Design review of a nanobody against acyl-homoserine-lactone synthase

The target is acyl-homoserine-lactone synthase from Pseudomonadota: MQVITGPAEVLPNNLYAKVAGYRHQVFVEQLGWALHTENGMESDQFDRADTVYVVAQDDNGHISGCARLLPTSRPYLLGEIFPQLLNGLAPPCSPEVWELSRFAAVDLNGQAKMPGQFSSSGARKLLEESVACAVSHGAKRLITVSPIGVERLLSRSEYHAHRAGPPMIIGGHPIFACWIDLD

The starting nanobody, numbered sequentially along its chain: EVQLLESGGGEVQPGGSLRLSCAASGFTISNYAMSWYRQAPGKQREWVSTIAISGGTYYAESVKGRFTISRDNAKNTLYLQMSSLRAEDTAVYYCAKENVPPFAYFILSGDLFYWGQGTLVTVKP

Predicted structure:
């Protein structure tokens, strides 16, 4: 797994277009989410010039994972789309708080003889690289929109995670805003 | 309790057809994205096809034009119509219910789906 980070304009070899295609394959095609798509690419209003991407590739250069980091000093997904998850508290707005979204470590091109779960070791490495990237930009905390139980999964790692507000039913599913402390 | 029971697998000659069924209970299938995955001996489980809540359908490139996903909401049943079958289609086929809520944009593990027990499809050489 090779990891490259940065804004779209500094990513090499048309890599952003490949990330947008990977997001379409995972979130739209495999997970069936109703997201904006165009020409087999998934993007939204938060994919902008200052957006920071974390991109994982396999040994053949195919995307094996992605993450998106947004500074909370600029508009971000939780603050603009899901502020109800904060239960009346103002959305964070700080250079030390970044949002993590569009995180997936699904290997679409794997041919290994291993049965079972999608790449839990790949997800761990992608999260480690995403945290390192966020810290390099001054982040002390990450905030996410997450499924219930993600804070218990994070307890198996060195990260402290806790709820930023109570879970709510959105689209028929309980989700919540989750803090991840990076120190 | 979520349960998924696949059926319709079996042996078939190359070029043949099969229809797989997945009877769902404990939830209403039209409220979730539903998928088929397959696992050939000694290989990773791979995505085959998804039907979204909206009814939109998506296919892996290897099966596009040969396989059709559909659902019958009245019977709470997911289907996979397979045609022009090839030796490389030999696998255990799994029905999968979305386990990741829409808009949960932080996914850590392979708990993306609830899985059925699988049904074996064998395409003779």
């Amino acid at each position: 797994m090779q990891v490259i980070t940065g804004p779209a304009e500094v990513l090499p070899n048309n890599l952003y277009a490949k990330v947008a295609g990977y997001r379409h394959q995972v979130f739209v095609e495999q997970l069936g989410w109703a997201l904006h798509t165009e020409n087999g690419m998934e993007s939204d209003q938060f994919d902008r010039a200052d957006t920071v991407y974390v991109v994982a590739q396999d040994d053949n250069g195919h995307i094996s994972g992605c993450a998106r980091l947004l500074p909370t000093s600029r508009p971000y997904l939780l603050g603009e789309i899901f502020p109800q998850l904060l239960n009346g508290l103002a959305p964070p707005c700080s250079p030390e708080v970044w949002e993590l979204s569009r995180f997936a470590a699904v290997d679409l091109n794997g041919q290994a003889k291993m049965p079972g779960q999608f790449s839990s070791s790949g997800a761990r490495k992608l999260l480690e690289e995403s945290v390192a990237c966020a810290v390099s930009h001054g982040a002390k905390r990450l905030i996410t929109v997450s499924p219930i139980g993600v804070e218990r999964l994070l307890s198996r790692s060195e990260y402290h995670a806790h709820r930023a507000g109570p879970p709510m039913i959105i689209g028929g599913h309980p989700i919540f805003a989750c803090w991840i402390d990076l120190d | 309790e979520v349960q998924l029971l696949e059926s319709g697998g079996g042996e078939v000659q190359p070029g043949g057809s099969l229809r797989l069924s997945c009877a769902a209970s404990g939830f209403t299938i039209s409220n979730y994205a539903m998928s088929w995955y397959r696992q050939a001996p000694g290989k990773q489980r791979e995505w085959v096809s998804t039907i979204a809540i909206s009814g939109g359908t998506y296919y892996a490139e290897s099966v596009k034009g040969r396989f059709t996903i559909s659902r019958d909401n009245a019977k709470n049943t997911l289907y996979l119509q397979m045609s022009s079958l090839r030796a490389e289609d030999t696998a255990v086929y799994y029905c999968a219910k979305e386990n990741v809520p829409p808009f949960a944009y932080f996914i850590l593990s392979g708990d993306l789906f609830y899985w059925g027990q699988g049904t074996l499809v064998t395409v003779k050489p």

None of these binders has been made or assayed, so all structures and binding effects are predictions.

Consider E98S, in the binder's CDR3. Relative to the starting design, predicted affinity for the target is raised. Glu98 only grazes the target's Leu31, Trp33 and His173, and Ser98 keeps just the light contact with Leu31. Elsewhere, the backbone of binder Asn31 gains a hydrogen bond to target His173 and binder Tyr105 meets target Val145, while binder Ala104 leaves target Ser146. A plausible reading is that glutamate brings a poorly compensated charge to a largely nonpolar spot, a cost that the small, neutral serine avoids. This candidate becomes the parent, the design on which further substitutions are made.

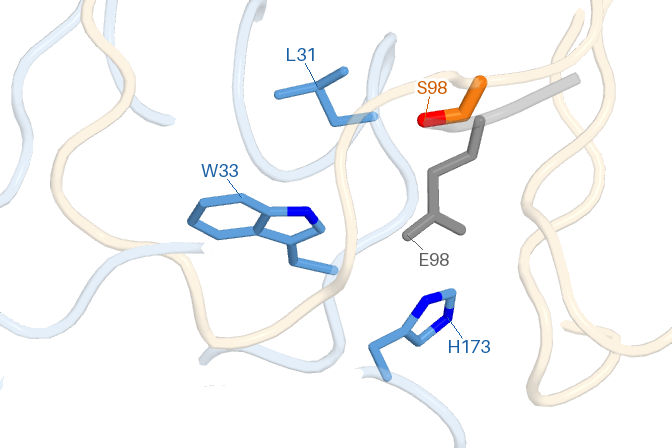
E98S with target Leu31, Trp33 and His173, showing the old side chain in gray, the new one in orange and the target's residues in blue. Here and below, any dashes link polar atoms that lie close in one sampled model; some don't hold up in repeat predictions, and the text doesn't count them.

The V100A variant shows poorer predicted binding than the parent. In CDR3, Val100 rests against the target's Leu31 and Trp33, whereas alanine reaches only Leu31. Binder Tyr105 also loses its contact with target Val145, and a new contact between binder Leu108 and target Phe103 does not appear to compensate. The branched valine probably fills space beside the tryptophan that a methyl group cannot. Val100 stays.

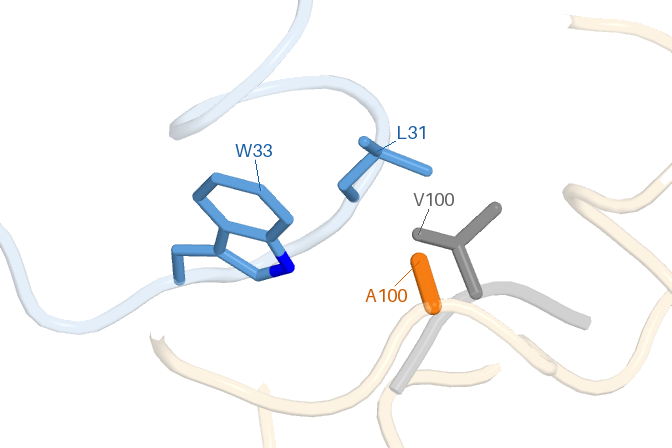
V100A beside target Leu31 and Trp33.

Variant Y105T, modelled against the target, gives essentially no change in affinity. This CDR3 tyrosine lies against target Trp33, Leu77, Phe82, Ser101, Arg102 and Val145, and its backbone hydrogen-bonds to the backbones of target Arg102, Phe103 and Val145. Threonine retains only the Ser101 contact and the Val145 bond. The contacts do not explain why so much can be lost at so little cost, but they warn against judging a residue by how much it touches. The parent keeps Tyr105.

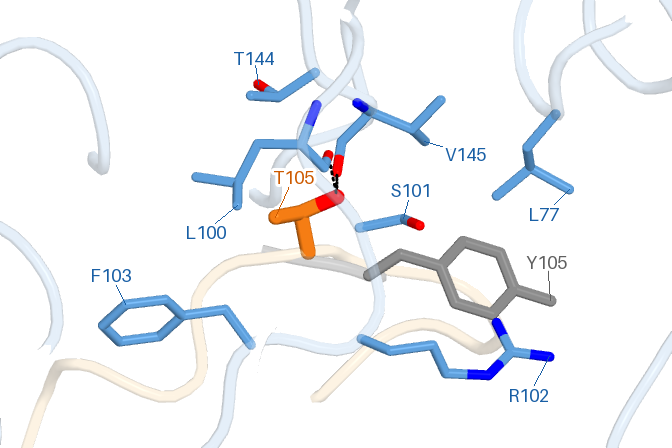
Y105T among target Leu77, Leu100, Ser101, Arg102, Phe103, Thr144 and Val145.

L112M, later in CDR3, is expected to leave the binder holding the target about as tightly as before. Leu112 contacts the target's Leu31, Gly116 and Phe118. Methionine keeps these, reaches target Val106 and adds a backbone hydrogen bond with Gly116, while binder Val100 picks up target Phe118. Either hydrophobic side chain seems to suit this patch, with the extra reach of methionine perhaps offset by its flexibility. The substitution is not carried forward.

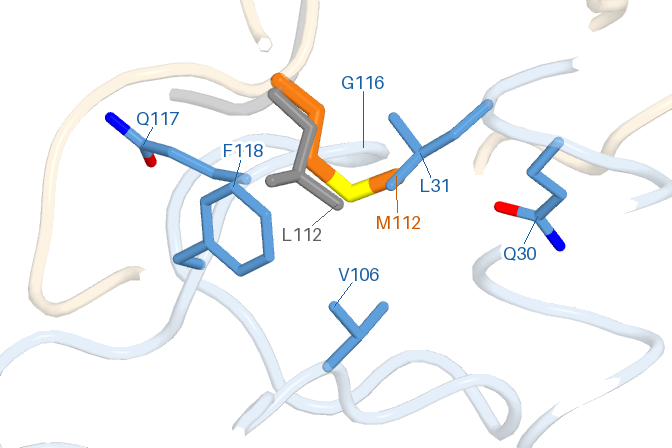
L112M with target Gln30, Leu31, Val106, Gly116, Gln117 and Phe118.

Consider I107V, also in CDR3. Relative to the parent, computed affinity is neither clearly raised nor lowered. Isoleucine leans on the target's Trp33, while the shorter valine sits against target Phe118 and Pro147, and binder Phe106 loses touch with target Ile180. This looks like an even exchange of nonpolar contacts, and Ile107 is retained.

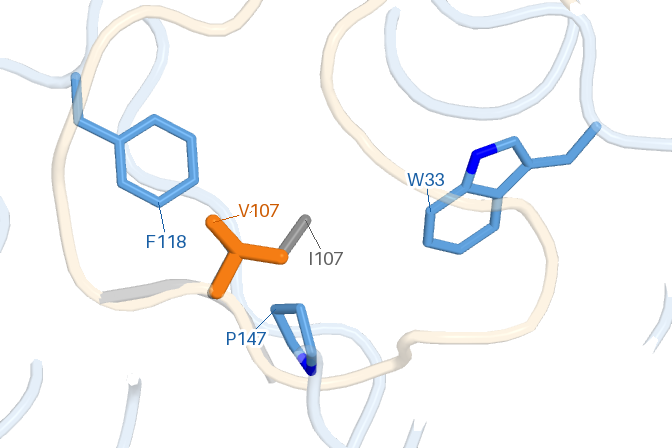
I107V with target Trp33, Phe118 and Pro147.

The V100G variant shows much poorer predicted binding. Glycine removes the side chain that lies against target Leu31 and Trp33, and the candidate cannot be placed reliably on the target, so there are no new contacts to interpret. Valine, alanine and glycine fare progressively worse, which suggests that nonpolar bulk matters here. Glycine may also loosen CDR3. The parent is unchanged.

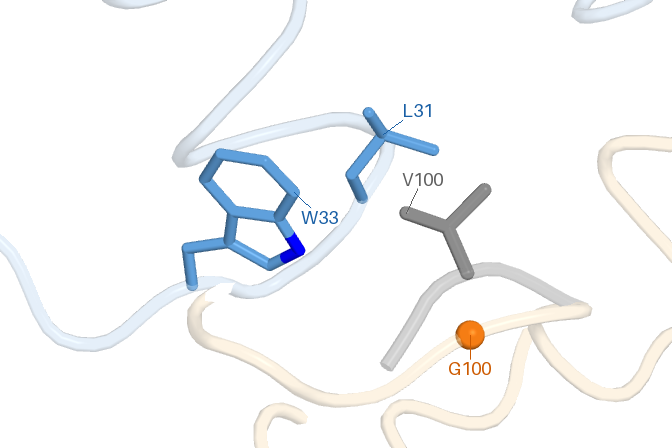
V100G beside target Leu31 and Trp33.

Variant A33H, in CDR1, comes out with a large predicted loss in affinity. Binder Ala33 makes only glancing contact with the target's Leu31 and Gly32. With histidine there is no trustworthy model of the complex, so the explanation is tentative: an imidazole ring may not fit where the target's backbone passes so close. The candidate is set aside.

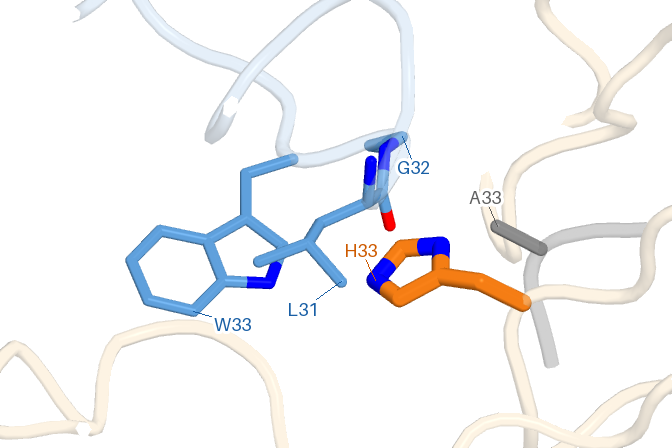
A33H near target Leu31, Gly32 and Trp33.

In the prediction, A52E leaves the binder gripping the target less tightly. Ala52, in CDR2, sits against target Gly32. Glutamate keeps that contact and extends to target Ala34, but neither residue offers a positive charge. The likely cost is a carboxylate partly withdrawn from water with nothing to pair with. Ala52 stays.

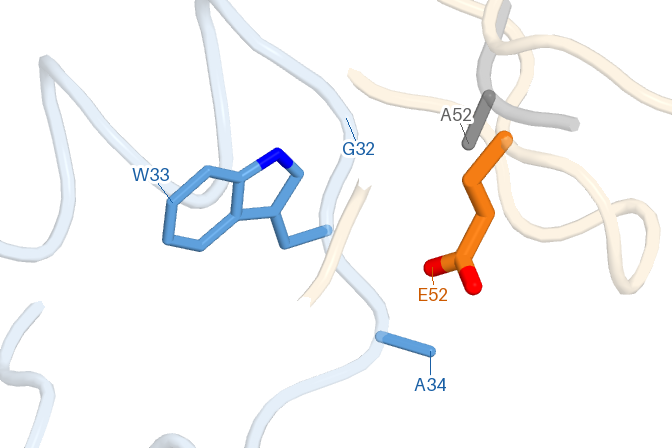
A52E with target Gly32, Trp33 and Ala34.

Consider A33G. Relative to the parent, predicted affinity is raised by a large margin. Glycine, like alanine, only brushes target Leu31 and Gly32, and the differences appear around it. Binder Ile53 gains a backbone-to-backbone hydrogen bond with target Gly32. Binder Trp47 gives up contact with target Gln30 and bonds to the backbone of target Glu29, binder Tyr58 trades target Glu29 for His24, and binder Tyr37 loses its hydrogen bond to Gln30. Removing the methyl group apparently lets this stretch of the target settle differently against the nanobody, and limited room would also account for the histidine result. The candidate, carrying E98S and A33G, becomes the parent.

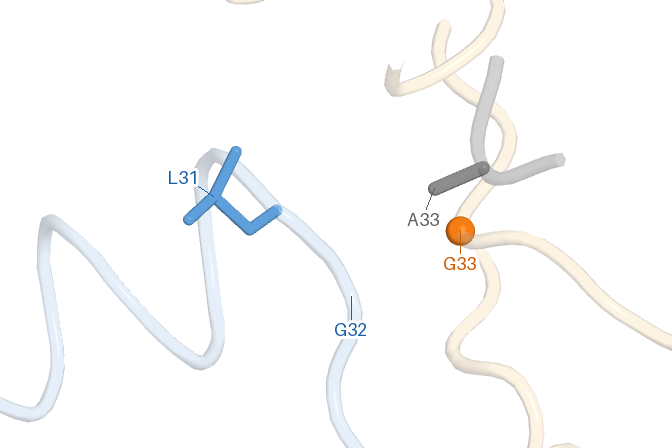
A33G beside target Leu31 and Gly32.

The A52S variant shows roughly unchanged binding in the model. Serine rests on target Gly32 just as alanine does and finds no new partner. Taken with the glutamate result, this suggests that the position accepts a small side chain, polar or not, more readily than a long, charged one. The parent keeps alanine.

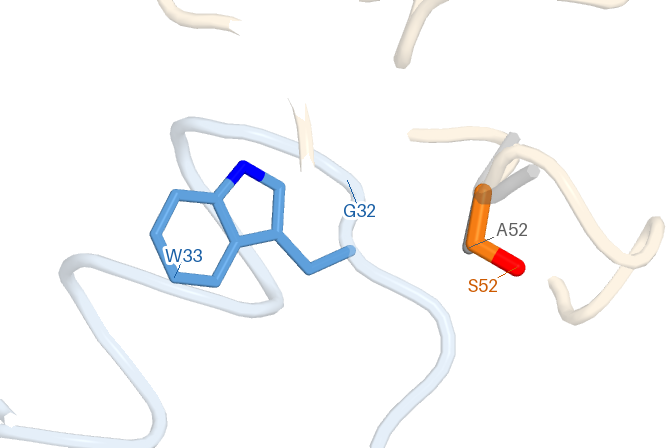
A52S beside target Gly32 and Trp33.

Variant A104P, modelled against the target, gives a loss in affinity. In the parent's CDR3, Ala104 lies on target Ser146 and Pro147. Proline instead meets target Phe27, Trp33, Leu35 and Arg102, with backbone hydrogen bonding to Arg102. Binder Pro101, Leu108 and Leu112 gain contacts too, but the neighbouring Tyr105 no longer packs against target Trp33, Ser101 and Arg102. Proline restricts the backbone and probably forces the loop into a less favorable arrangement, despite the new contacts. Ala104 is retained.

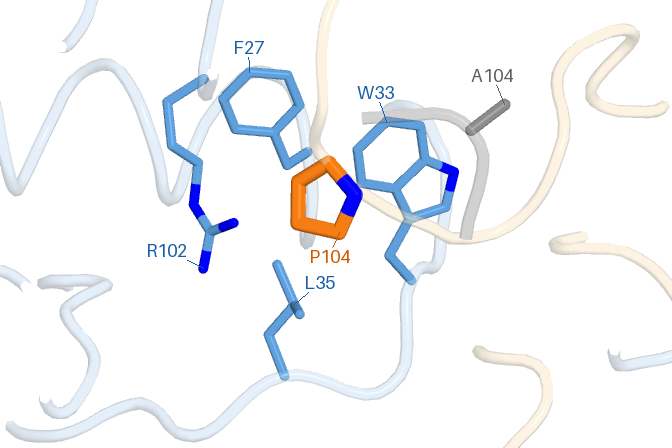
A104P, with the old binder laid onto the new pose, near target Phe27, Trp33, Leu35 and Arg102.

D111N is predicted to leave the binder attached about as tightly as the parent. Asp111, in CDR3, skims target Gly116, and asparagine skims both Gly116 and Gln117. Binder Leu112 gains contact with target Phe118, while binder Gln44 loses a hydrogen bond to the backbone of target Gln111. The charge at this peripheral position seems to matter little, and the substitution is not adopted.

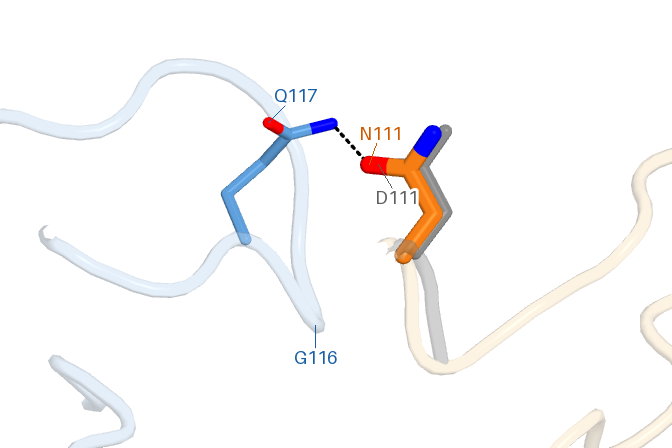
D111N beside target Gly116 and Gln117.

Consider F106Y. Relative to the parent, computed affinity is lowered. This CDR3 phenylalanine occupies a largely hydrophobic pocket formed by the target's Leu100, Phe103, Leu127, Thr144, Val150, Leu154 and Ile180. Tyrosine keeps only Phe103 and Val150. Its binder neighbours suffer as well, with Tyr105 losing its backbone bond to target Val145 and Ile107 its contact with target Trp33. The pocket seems unable to accommodate the added hydroxyl, which would keep the ring from seating fully and disturb the adjoining backbone. Phe106 stays.

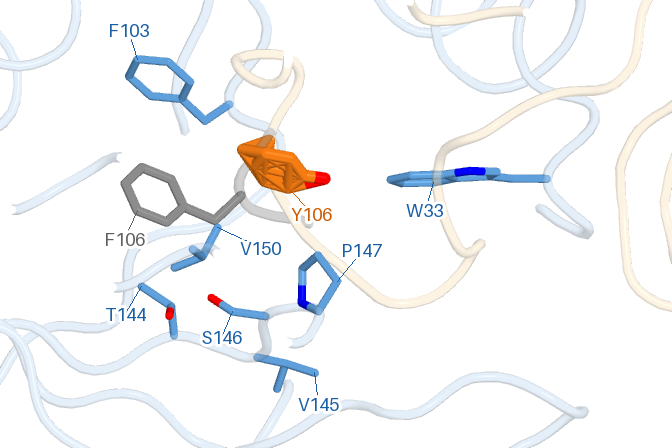
F106Y with target Trp33, Phe103, Thr144, Val145, Ser146, Pro147 and Val150.

The Y105L variant shows about the same predicted binding as the parent. Leucine preserves the tyrosine's contacts with target Trp33, Leu77, Ser101 and Arg102, though not Leu35, along with the backbone bonds to target Arg102, Phe103 and Val145. Again binder Leu112 gains target Phe118 and binder Gln44 loses its bond to target Gln111. As with threonine, the aromatic ring appears dispensable, but replacing it brings no advantage and the parent stands.

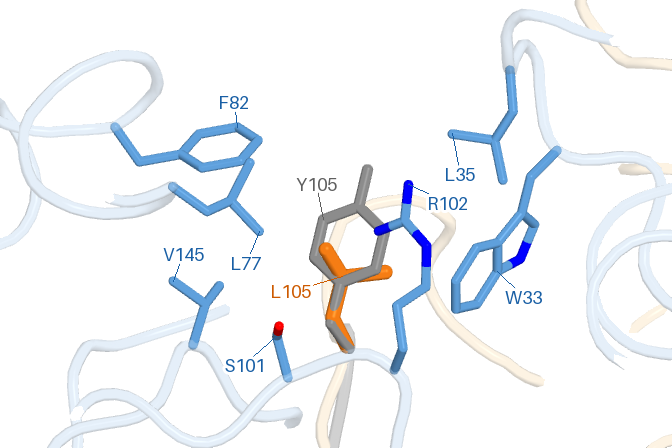
Y105L among target Trp33, Leu35, Leu77, Phe82, Ser101, Arg102 and Val145.

Variant F113H, near the end of CDR3, comes out with a predicted gain in affinity. Phenylalanine lies against target Gln30, Pro115 and Gly116. Histidine keeps only Gln30 but adds a hydrogen bond to its backbone. Binder Ser98 now bonds to the backbone of target Leu31, and the backbone of binder Val100 to target Trp33, although the bond from binder Gln44 to target Gln111 is lost. A smaller, polar ring plausibly suits this site because it can satisfy a backbone group that phenylalanine can only cover. This candidate becomes the parent.

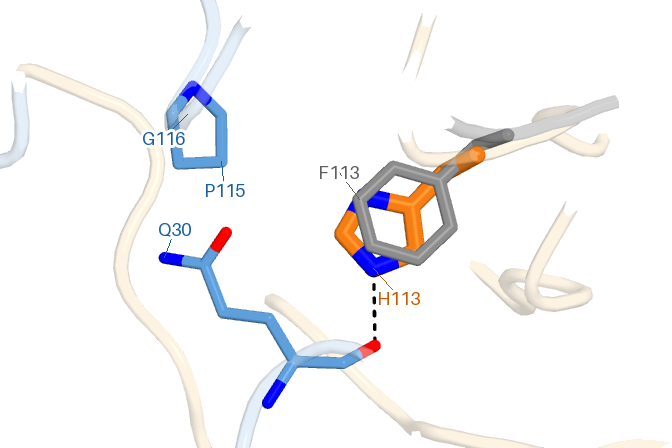
F113H with target Gln30, Pro115 and Gly116.

Made on this new parent, Y105T is expected to leave binding about as tight as it was. Threonine keeps target Leu77 and Ser101 and the backbone bonds to target Phe103 and Val145, but gives up the tyrosine's contacts with Trp33, Phe82 and Arg102. Binder Arg45 also loses its backbone bond with target Lys113. Every replacement at position 105 retains the Val145 bond, so backbone placement may count for more here than the side chain. Tyr105 is kept.

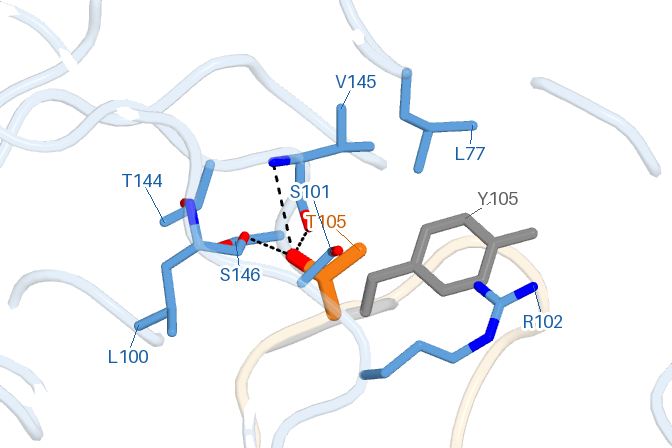
Y105T with target Leu77, Leu100, Ser101, Arg102, Thr144, Val145 and Ser146.

The best design overall carries A33G, E98S and F113H. Its interface is modelled with confidence, and it is predicted to bind far better than the starting nanobody.

Its sequence is: EVQLLESGGGEVQPGGSLRLSCAASGFTISNYGMSWYRQAPGKQREWVSTIAISGGTYYAESVKGRFTISRDNAKNTLYLQMSSLRAEDTAVYYCAKSNVPPFAYFILSGDLHYWGQGTLVTVKP

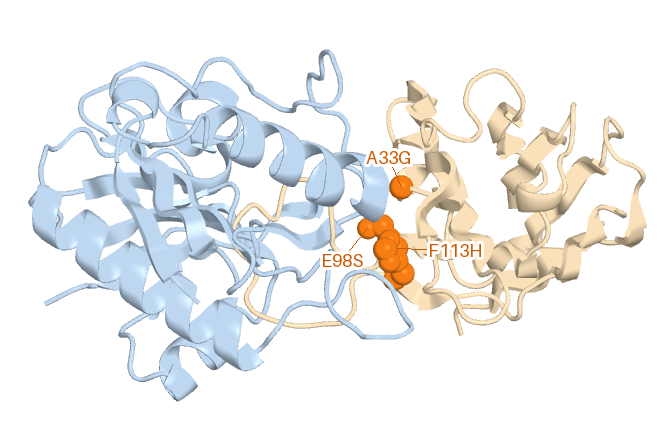
The whole final complex, with the target in pale blue, the binder in pale orange and the side chains that differ from the start as orange spheres.

The predictions favor a binder that anchors CDR3 with nonpolar side chains. Phenylalanine at binder position 106 fills the target pocket that includes Leu100, Leu127 and Ile180, and valine at 100 covers target Leu31 and Trp33. Between them, alanine is preferred to proline at 104, and position 105 hydrogen-bonds through its backbone whether it carries tyrosine, leucine or threonine. Binder positions 107, 111 and 112 tolerate the conservative substitutions tried, without benefit.

The predicted gains all lie along the target's stretch from Glu29 to Trp33, which seems to reward a close fit and hydrogen bonds to its backbone. There the models favor glycine at binder position 33, serine at 98, histidine at 113 and a small residue at 52. They argue against bulk at 33, glutamate at 52 or 98, anything smaller than valine at 100 and a hydroxyl on the ring at 106.